# An antibody Fv against a thioredoxin-like fold protein

The surface this antibody covers is mostly loop: a stretch carrying glycine, glutamine, proline and tyrosine, bordered by aromatic and positively charged side chains. It belongs to a thioredoxin-like fold domain-containing protein from Candidatus Hadarchaeia.

Target sequence: MADVRIEVFVAWPPTSQCKKLIDTVKKVVAEFGERIEVDIYYRGQPYPVEPTAGFIAARKTLFIPAILVDGKVLAEKELPTEETLREVIKNKLGVFT

Starting Fv: VH: DVQLQESGPSLVKPSQTLSLTCSVTGDIDIDSYWSWIRKFPGNRLEYMGYVNFDGYTVYNPSLKSRISITRDTSKNQYYLDLNSVTTEDTATYYCANGQDGYWGQGTLVTVSA VL: DIVLTQSPATLSVTPGNSVSLSCRASQSLGSRVHWYQQKSHESPRLLIKFISSLNSGIPSRFSGSGSGTDFTLSINSVETEDFGMYFCQQTNGFPFTFGGGTKLEIK

Predicted structure:
Amino acid sequence: MADVRIEVFVAWPPTSQCKKLIDTVKKVVAEFGERIEVDIYYRGQPYPVEPTAGFIAARKTLFIPAILVDGKVLAEKELPTEETLREVIKNKLGVFT
Amino acid sequence: DVQLQESGPSLVKPSQTLSLTCSVTGDIDIDSYWSWIRKFPGNRLEYMGYVNFDGYTVYNPSLKSRISITRDTSKNQYYLDLNSVTTEDTATYYCANGQDGYWGQGTLVTVSA
Amino acid sequence: DIVLTQSPATLSVTPGNSVSLSCRASQSLGSRVHWYQQKSHESPRLLIKFISSLNSGIPSRFSGSGSGTDFTLSINSVETEDFGMYFCQQTNGFPFTFGGGTKLEIK
């Protein structure tokens, strides 16, 4: 059961910037194992799982690529740094002792 | 919320093209995809295909090259063309918002000589 | 194509009793299984999305469950407004497919 949920919203087919966000997320998430769920949505395509209420509320105004953590927008249009993403995940997991 | 309404002829002759329009009003989400589904006599449902806001289309292989789904984003309208119809294409045709599961009322199209 | 088999074809029930409707897939599915209700002369109404998520505005007497190949729609304490056709749908693989339906009717 995942402790943190990351939602990634990208173009279909994905641009190089979209692919880079996906790769960044996968790289960072691997550091935390099965504690992190990652769901990737392609704009205008059927969702693979039920999105969070936060994604549903935001989807009409999001600029892509976008990333949400636990249903709240972390970044849109511009990529987060690996360090920013890692720090947000650590804060959500409570591992900043 | 969105509302969808199908319109078009209720009677089409065999070998002709069946052409339907889906008119969408309300909160239109450009992230969505817009489907055509038909219900045959006897309650069998068939998913025909979809188009998204950007014009990307996906069609059921069972319809081969007979199907075309297009859109006019300025009118918020989505179109179904089904070529070379036969009596086996008699059905109630629905358009739907695929992400959120809103369907139109449906329109019965009878294919008869 | 992924085949969805619904059973029973017809289910007769006295209002106030509870029922379960079965949907069985020809192959293992993910979470992309949805349930629709269609009453006479009405458009289909989405009840349950992603196996078990109740759609907005749907009464809590409706619930969904299942995994793999076996999925269930349950109606606790059926009301007279619940009579009609019920379809399961999968969106796991294209073409998307529907079950043949279960007719819920008054006993």

Numbering is sequential along each chain and follows no antibody scheme. Every structure and outcome here reflects a computed view of the interface, not a laboratory measurement. Each trial mutates the running best, initially the starting Fv, and is judged against it.

## The heavy-chain loops around target G44 to Y47

Problem 1. How does the design fare with heavy D27E/Y50F, in CDR-H1 and CDR-H2, plus light S53N in CDR-L2?

Solution. The combination is strongly disfavored by the calculation. Originally, heavy D27 forms a salt bridge with target K60, heavy Y50 hydrogen-bonds to target Q45, and light S53 to target E50. The mutations lengthen the acid, remove the tyrosine hydroxyl and replace serine with an amide. The variant cannot be placed reliably, and no single mutation can be blamed.

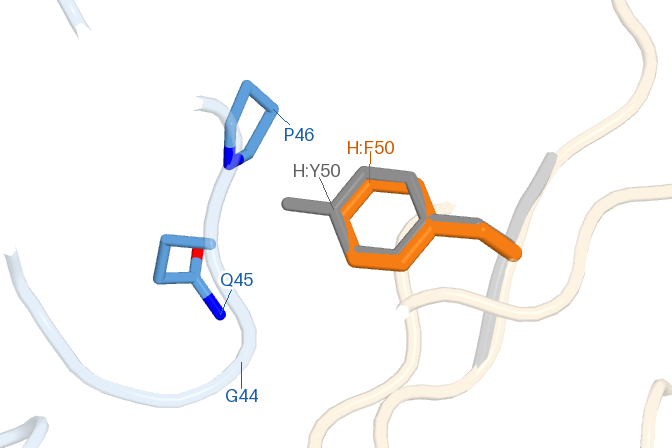
Heavy Y50F is overlaid on the earlier pose by target G44, Q45 and P46, with the old side chain gray, the new one orange and the target residues blue. In every panel, a dashed line is a polar contact in that particular model; the text goes by what most predictions agree on, which may be fewer bonds.

Problem 2. What does heavy Y33A do in CDR-H1?

Solution. It is predicted to be very harmful. Heavy Y33 lies against target Q45 and P46, and with alanine no dependable binding mode emerges. Aromatic rings pair well with proline, and a methyl group probably leaves that surface uncovered.

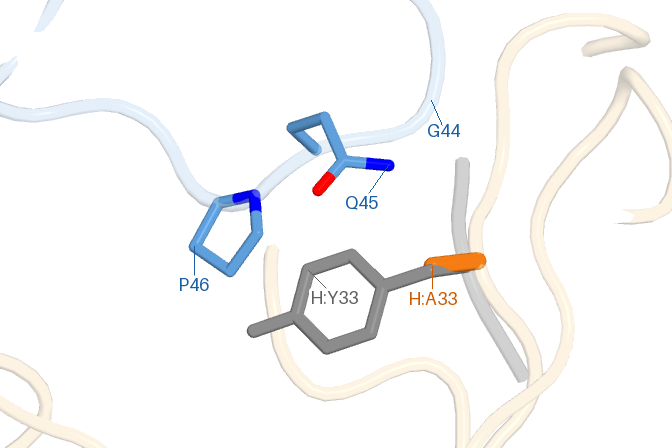
Heavy Y33A is superimposed on the earlier pose beside target G44, Q45 and P46.

Problem 3. What follows from heavy Y56R in CDR-H2?

Solution. The calculation strongly disfavors it. The tyrosine rests on target W12 and Q45, whereas arginine keeps W12, adding a hydrogen bond to its backbone, but leaves Q45. Heavy F53 gains contact with target R43 and G44, while heavy N52 and Q99 lose their bonds to the backbone of target G44 and Y47, respectively. The new contacts apparently cannot repay the disturbance along the loop.

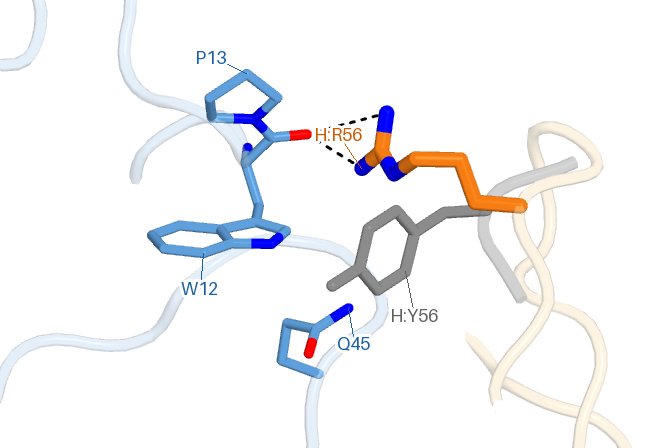
Heavy Y56R is shown with target W12, P13 and Q45.

Problem 4. How does heavy Q99H, in CDR-H3, compare with the running best?

Solution. It is predicted to be beneficial and becomes the running best. Glutamine touches target Y47 and hydrogen-bonds to the backbone of target Q45 and Y47; histidine here keeps only the packing. A flat, less flexible ring may suit the neighboring tyrosine, but the contacts alone do not explain the gain.

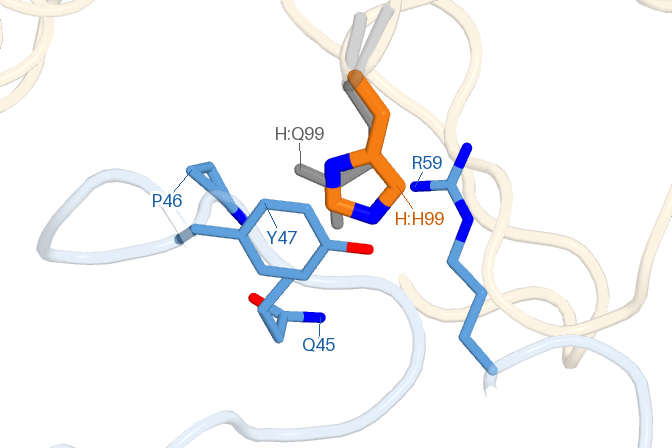
Heavy Q99H appears among target Q45, P46, Y47 and R59.

Problem 5. What is the effect of heavy Y33L/Y56N/H99V, one mutation in each heavy CDR?

Solution. The set is predicted to be highly deleterious. In the running best, heavy Y33 covers target G44 to P46, heavy Y56 meets target Q45 and hydrogen-bonds to W12, and heavy H99 leans on target Y47. With smaller side chains replacing these rings, the pose becomes uncertain, plausibly through their combined loss of surface.

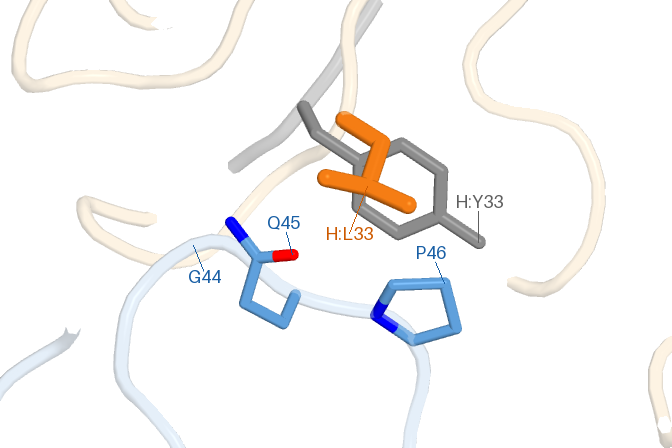
Heavy Y33L is laid onto the earlier pose near target G44, Q45 and P46.

Problem 6. What happens with heavy S32D in CDR-H1?

Solution. The prediction is neutral, and serine stays. Either side chain only grazes target G44, so the added charge seems to have little to act on.

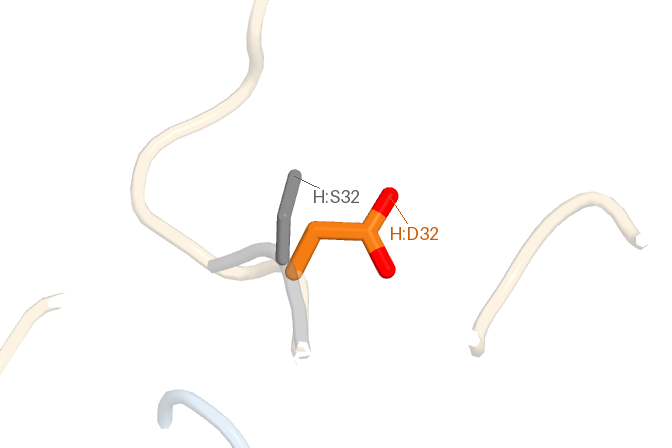
Heavy S32D is shown with no target residue near enough to draw.

Problem 7. How do heavy Y33F/H99M and the framework mutation light K49Y fare together?

Solution. They are heavily disfavored by the calculation. Heavy Y33, over target G44 to P46, loses its hydroxyl; heavy H99, against target Y47, loses its ring; and light K49, now only brushing target E50, loses its charge. No trustworthy complex results. Keeping a ring at heavy 33 is not enough in this company, though phenylalanine is not tested alone.

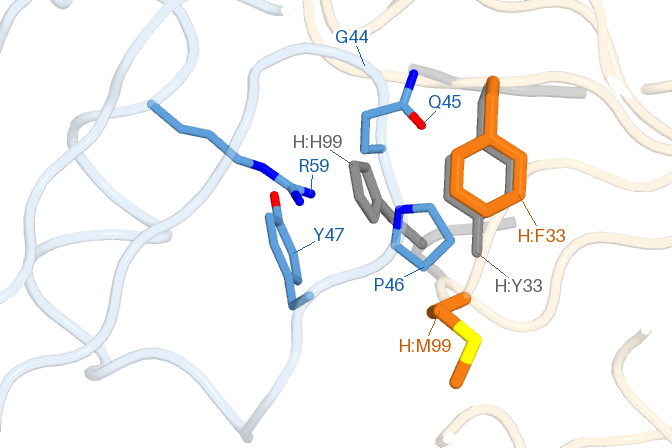
Heavy Y33F/H99M is overlaid on the earlier pose with target G44 to Y47 and R59.

Problem 8. What comes of heavy D29N/H99Q/G101S, spanning CDR-H1 and CDR-H3?

Solution. This trial is predicted to be harmful. Heavy 29 shifts its contact from target K60 to R59, and heavy 101 has no consistent partner before or after. The restored heavy Q99 touches target Y47 and regains its bond to the Q45 backbone. Trial 4 makes this reversion a likely contributor, although the other mutations may share the cost.

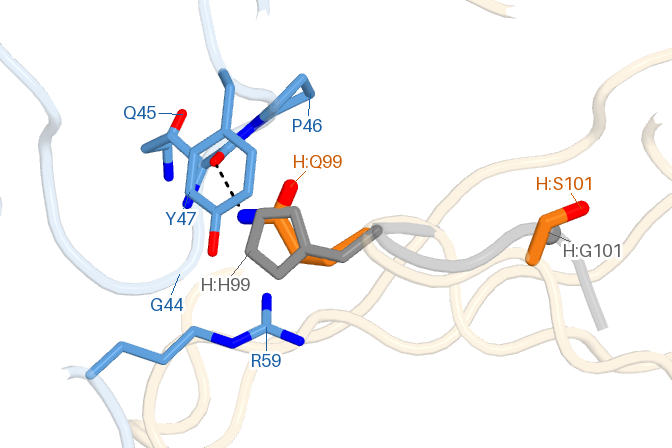
Heavy H99Q/G101S is seen with target G44 to Y47 and R59.

Problem 9. How does the design respond to heavy Y33K?

Solution. Lysine is predicted to be severely deleterious. The tyrosine's cover of target G44, Q45 and P46 gives way to a complex with no reliable arrangement. A flexible, charged chain is probably a poor match for this uncharged patch, and, as with alanine, the broad ring is gone.

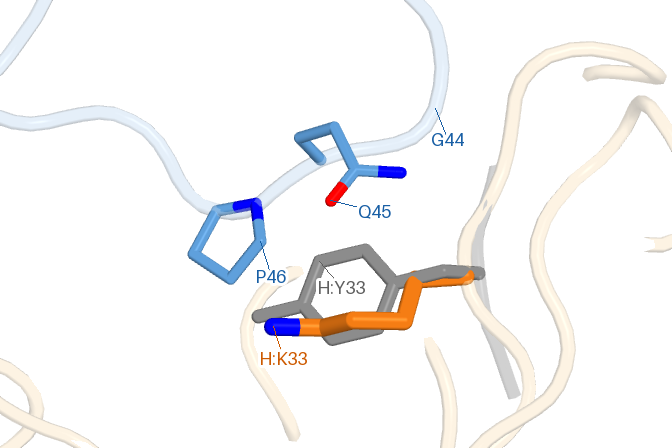
Heavy Y33K is placed on the earlier pose next to target G44, Q45 and P46.

## CDR-L3

Problem 10. What does light N92K change?

Solution. It is predicted to be harmless but brings no gain, so it is not kept. Neither residue makes lasting contact with the target, which probably explains why the extra charge is tolerated.

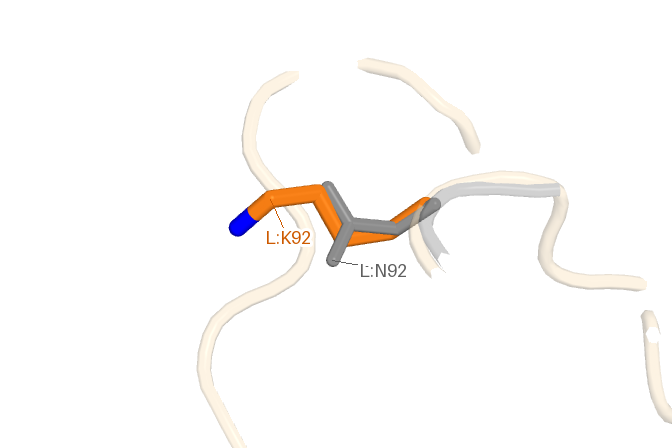
Light N92K is pictured with no target residue within drawing distance.

Problem 11. What is the outcome of light F96L?

Solution. The calculation is indifferent, and phenylalanine remains. Light F96 touches target P46, a contact that leucine does not maintain. Heavy Y50 also loses its hydrogen bond to target Q45, and heavy Y56 its packing there. These particular contacts therefore appear dispensable.

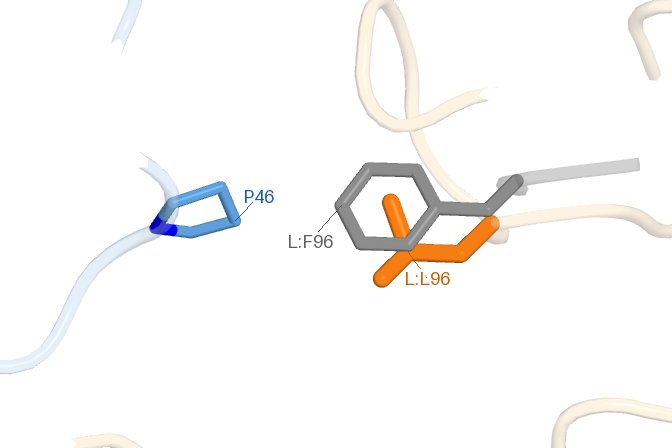
Light F96L is shown beside target P46.

## CDR-H1, CDR-H2 and their neighbors

Problem 12. How does heavy S32M/Y33N with light S53G turn out?

Solution. The prediction is very harmful. Heavy S32 only skims target G44, but heavy Y33 spans target G44 to P46, and light S53 offers target E50 a hydroxyl that glycine lacks. The variant finds no convincing pose. Losing the tyrosine could suffice, judging from trials 2 and 9, but it is not isolated here.

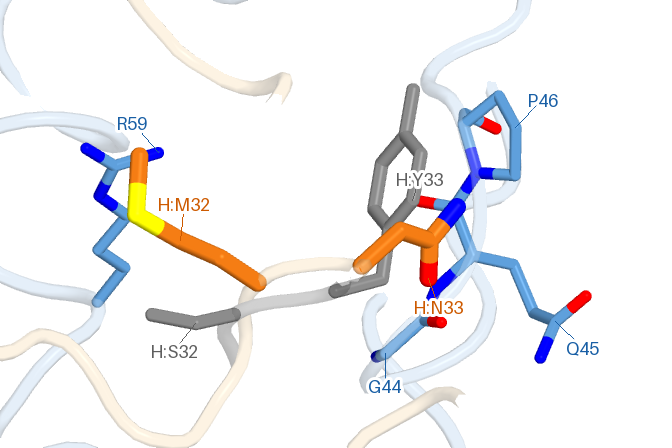
Heavy S32M/Y33N is superimposed on the earlier pose with target G44, Q45, P46 and R59.

Problem 13. What does heavy Y50L do in CDR-H2?

Solution. It is predicted to be neutral and is not carried forward. Heavy Y50 hydrogen-bonds to target Q45 and lies against Q45 and P46. Leucine instead meets target A57, with the antibody docked differently. The tie thus compares different binding modes and does not show that leucine can do the tyrosine's job.

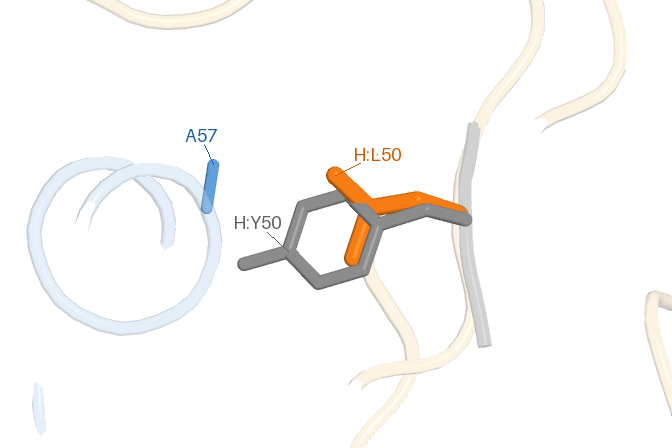
Heavy Y50L appears by target A57, with the old binder laid onto the new pose.

Problem 14. Where does heavy Y50M/Y56I/H99Y stand against the running best?

Solution. The calculation disfavors it by a wide margin. The antibody again sits differently: heavy 50 moves from target Q45 and P46 to A57, heavy 56 from target W12 and Q45 to target I56, and heavy 99 from target Y47 to K60. This packing seems a poor substitute for the loop contacts, though the mutations' separate shares are unknown.

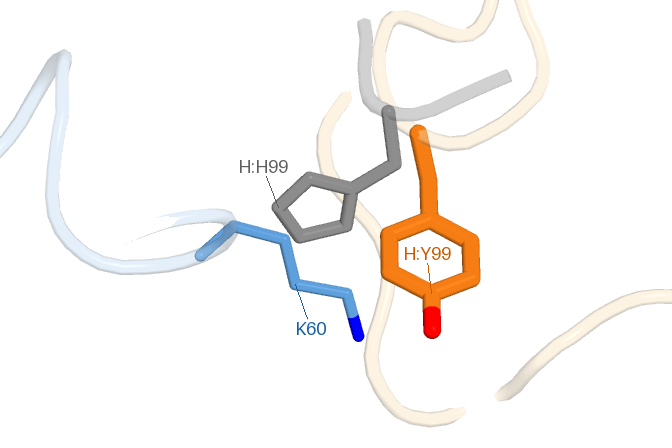
Heavy H99Y appears by target K60, with the old binder superimposed on the new pose.

Problem 15. What results from heavy D31L/S32K/Y56G?

Solution. A strongly deleterious effect is predicted. In the running best, heavy D31 sits against target F9 and R43, heavy S32 is just within reach of target G44, and heavy Y56 engages target W12 and Q45. The variant's placement is unresolved. Removing an acid and adding a base near target R43 may be costly, as may stripping away the ring beside W12.

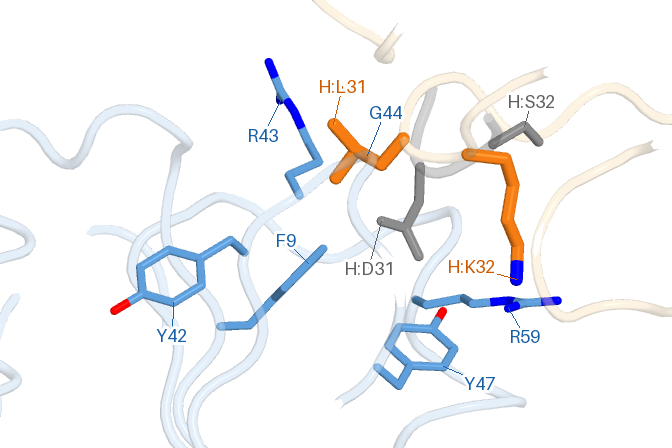
Heavy D31L/S32K is overlaid on the earlier pose with target F9, Y42, R43, G44, Y47 and R59.

## The heavy and light edges of the interface

Problem 16. How does heavy I30S fare with light R32K/F50L, in CDR-L1 and CDR-L2?

Solution. Together they are predicted to be very harmful. Heavy I30 has only marginal contact with target R43, while light R32 rests on target P48 and light F50 on target V49 and E50. The variant yields no well-defined complex. Losing the flat guanidinium and phenyl groups may undermine the light chain's packing, but a structural role for heavy I30 is also possible.

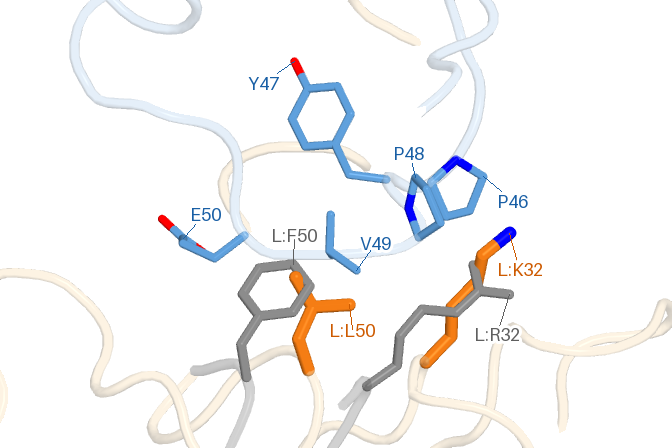
Light R32K/F50L is shown along target P46 to E50.

Problem 17. What happens when heavy D29N, in CDR-H1, joins light N92K/F94I, in CDR-L3?

Solution. The combination is favored by the calculation and becomes the running best. Heavy N29 lies against target K60 as the aspartate does, neither light position has a stable target contact before or after, and heavy Y50 loses its hydrogen bond to target Q45. These contacts do not account for the gain. Light N92K is neutral alone and the others are never isolated, so the credit belongs to the set.

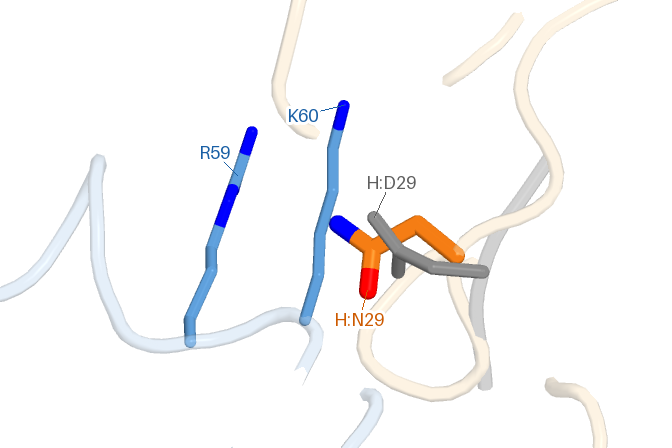
Heavy D29N is shown with target R59 and K60.

## The whole interface

The best design overall carries heavy D29N/Q99H and light N92K/F94I. The calculation strongly favors it over the start and models its interface with confidence.

Final Fv: VH: DVQLQESGPSLVKPSQTLSLTCSVTGDINIDSYWSWIRKFPGNRLEYMGYVNFDGYTVYNPSLKSRISITRDTSKNQYYLDLNSVTTEDTATYYCANGHDGYWGQGTLVTVSA VL: DIVLTQSPATLSVTPGNSVSLSCRASQSLGSRVHWYQQKSHESPRLLIKFISSLNSGIPSRFSGSGSGTDFTLSINSVETEDFGMYFCQQTKGIPFTFGGGTKLEIK

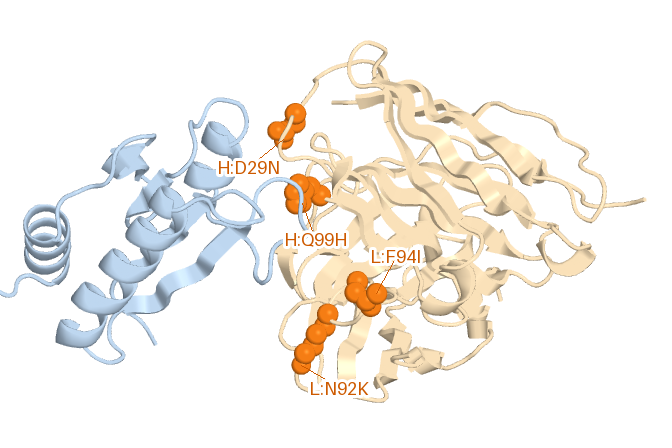
The final complex has the target in pale blue and the binder in pale orange, with heavy D29N/Q99H and light N92K/F94I as orange spheres.

The predictions favor ring-shaped side chains around the target's G44 to Y47 stretch. The clearest cases are tyrosine at heavy 33 over target G44 to P46, tyrosine at heavy 56 against target W12 and Q45, and histidine at heavy 99 against target Y47. In the final model, that histidine also touches target P46 and hydrogen-bonds to Y47 and the Q45 backbone, while heavy D31 and N52 bond to the backbone of target G44.

Around this center, the favored design pairs acids with the target's bases: heavy D27 with K60, heavy D54 with R43 and heavy D100 with R59. Light R32, F50 and S53 supply flat surfaces and a hydroxyl along target P48 to E50. None of these outer positions is mutated alone, so their individual needs are less certain.

The predictions leave room for change at heavy 29 and 32 and at light 92, 94 and 96. They argue against a small or positively charged side chain at heavy 33, against arginine at heavy 56, and against replacing several of the central rings at once.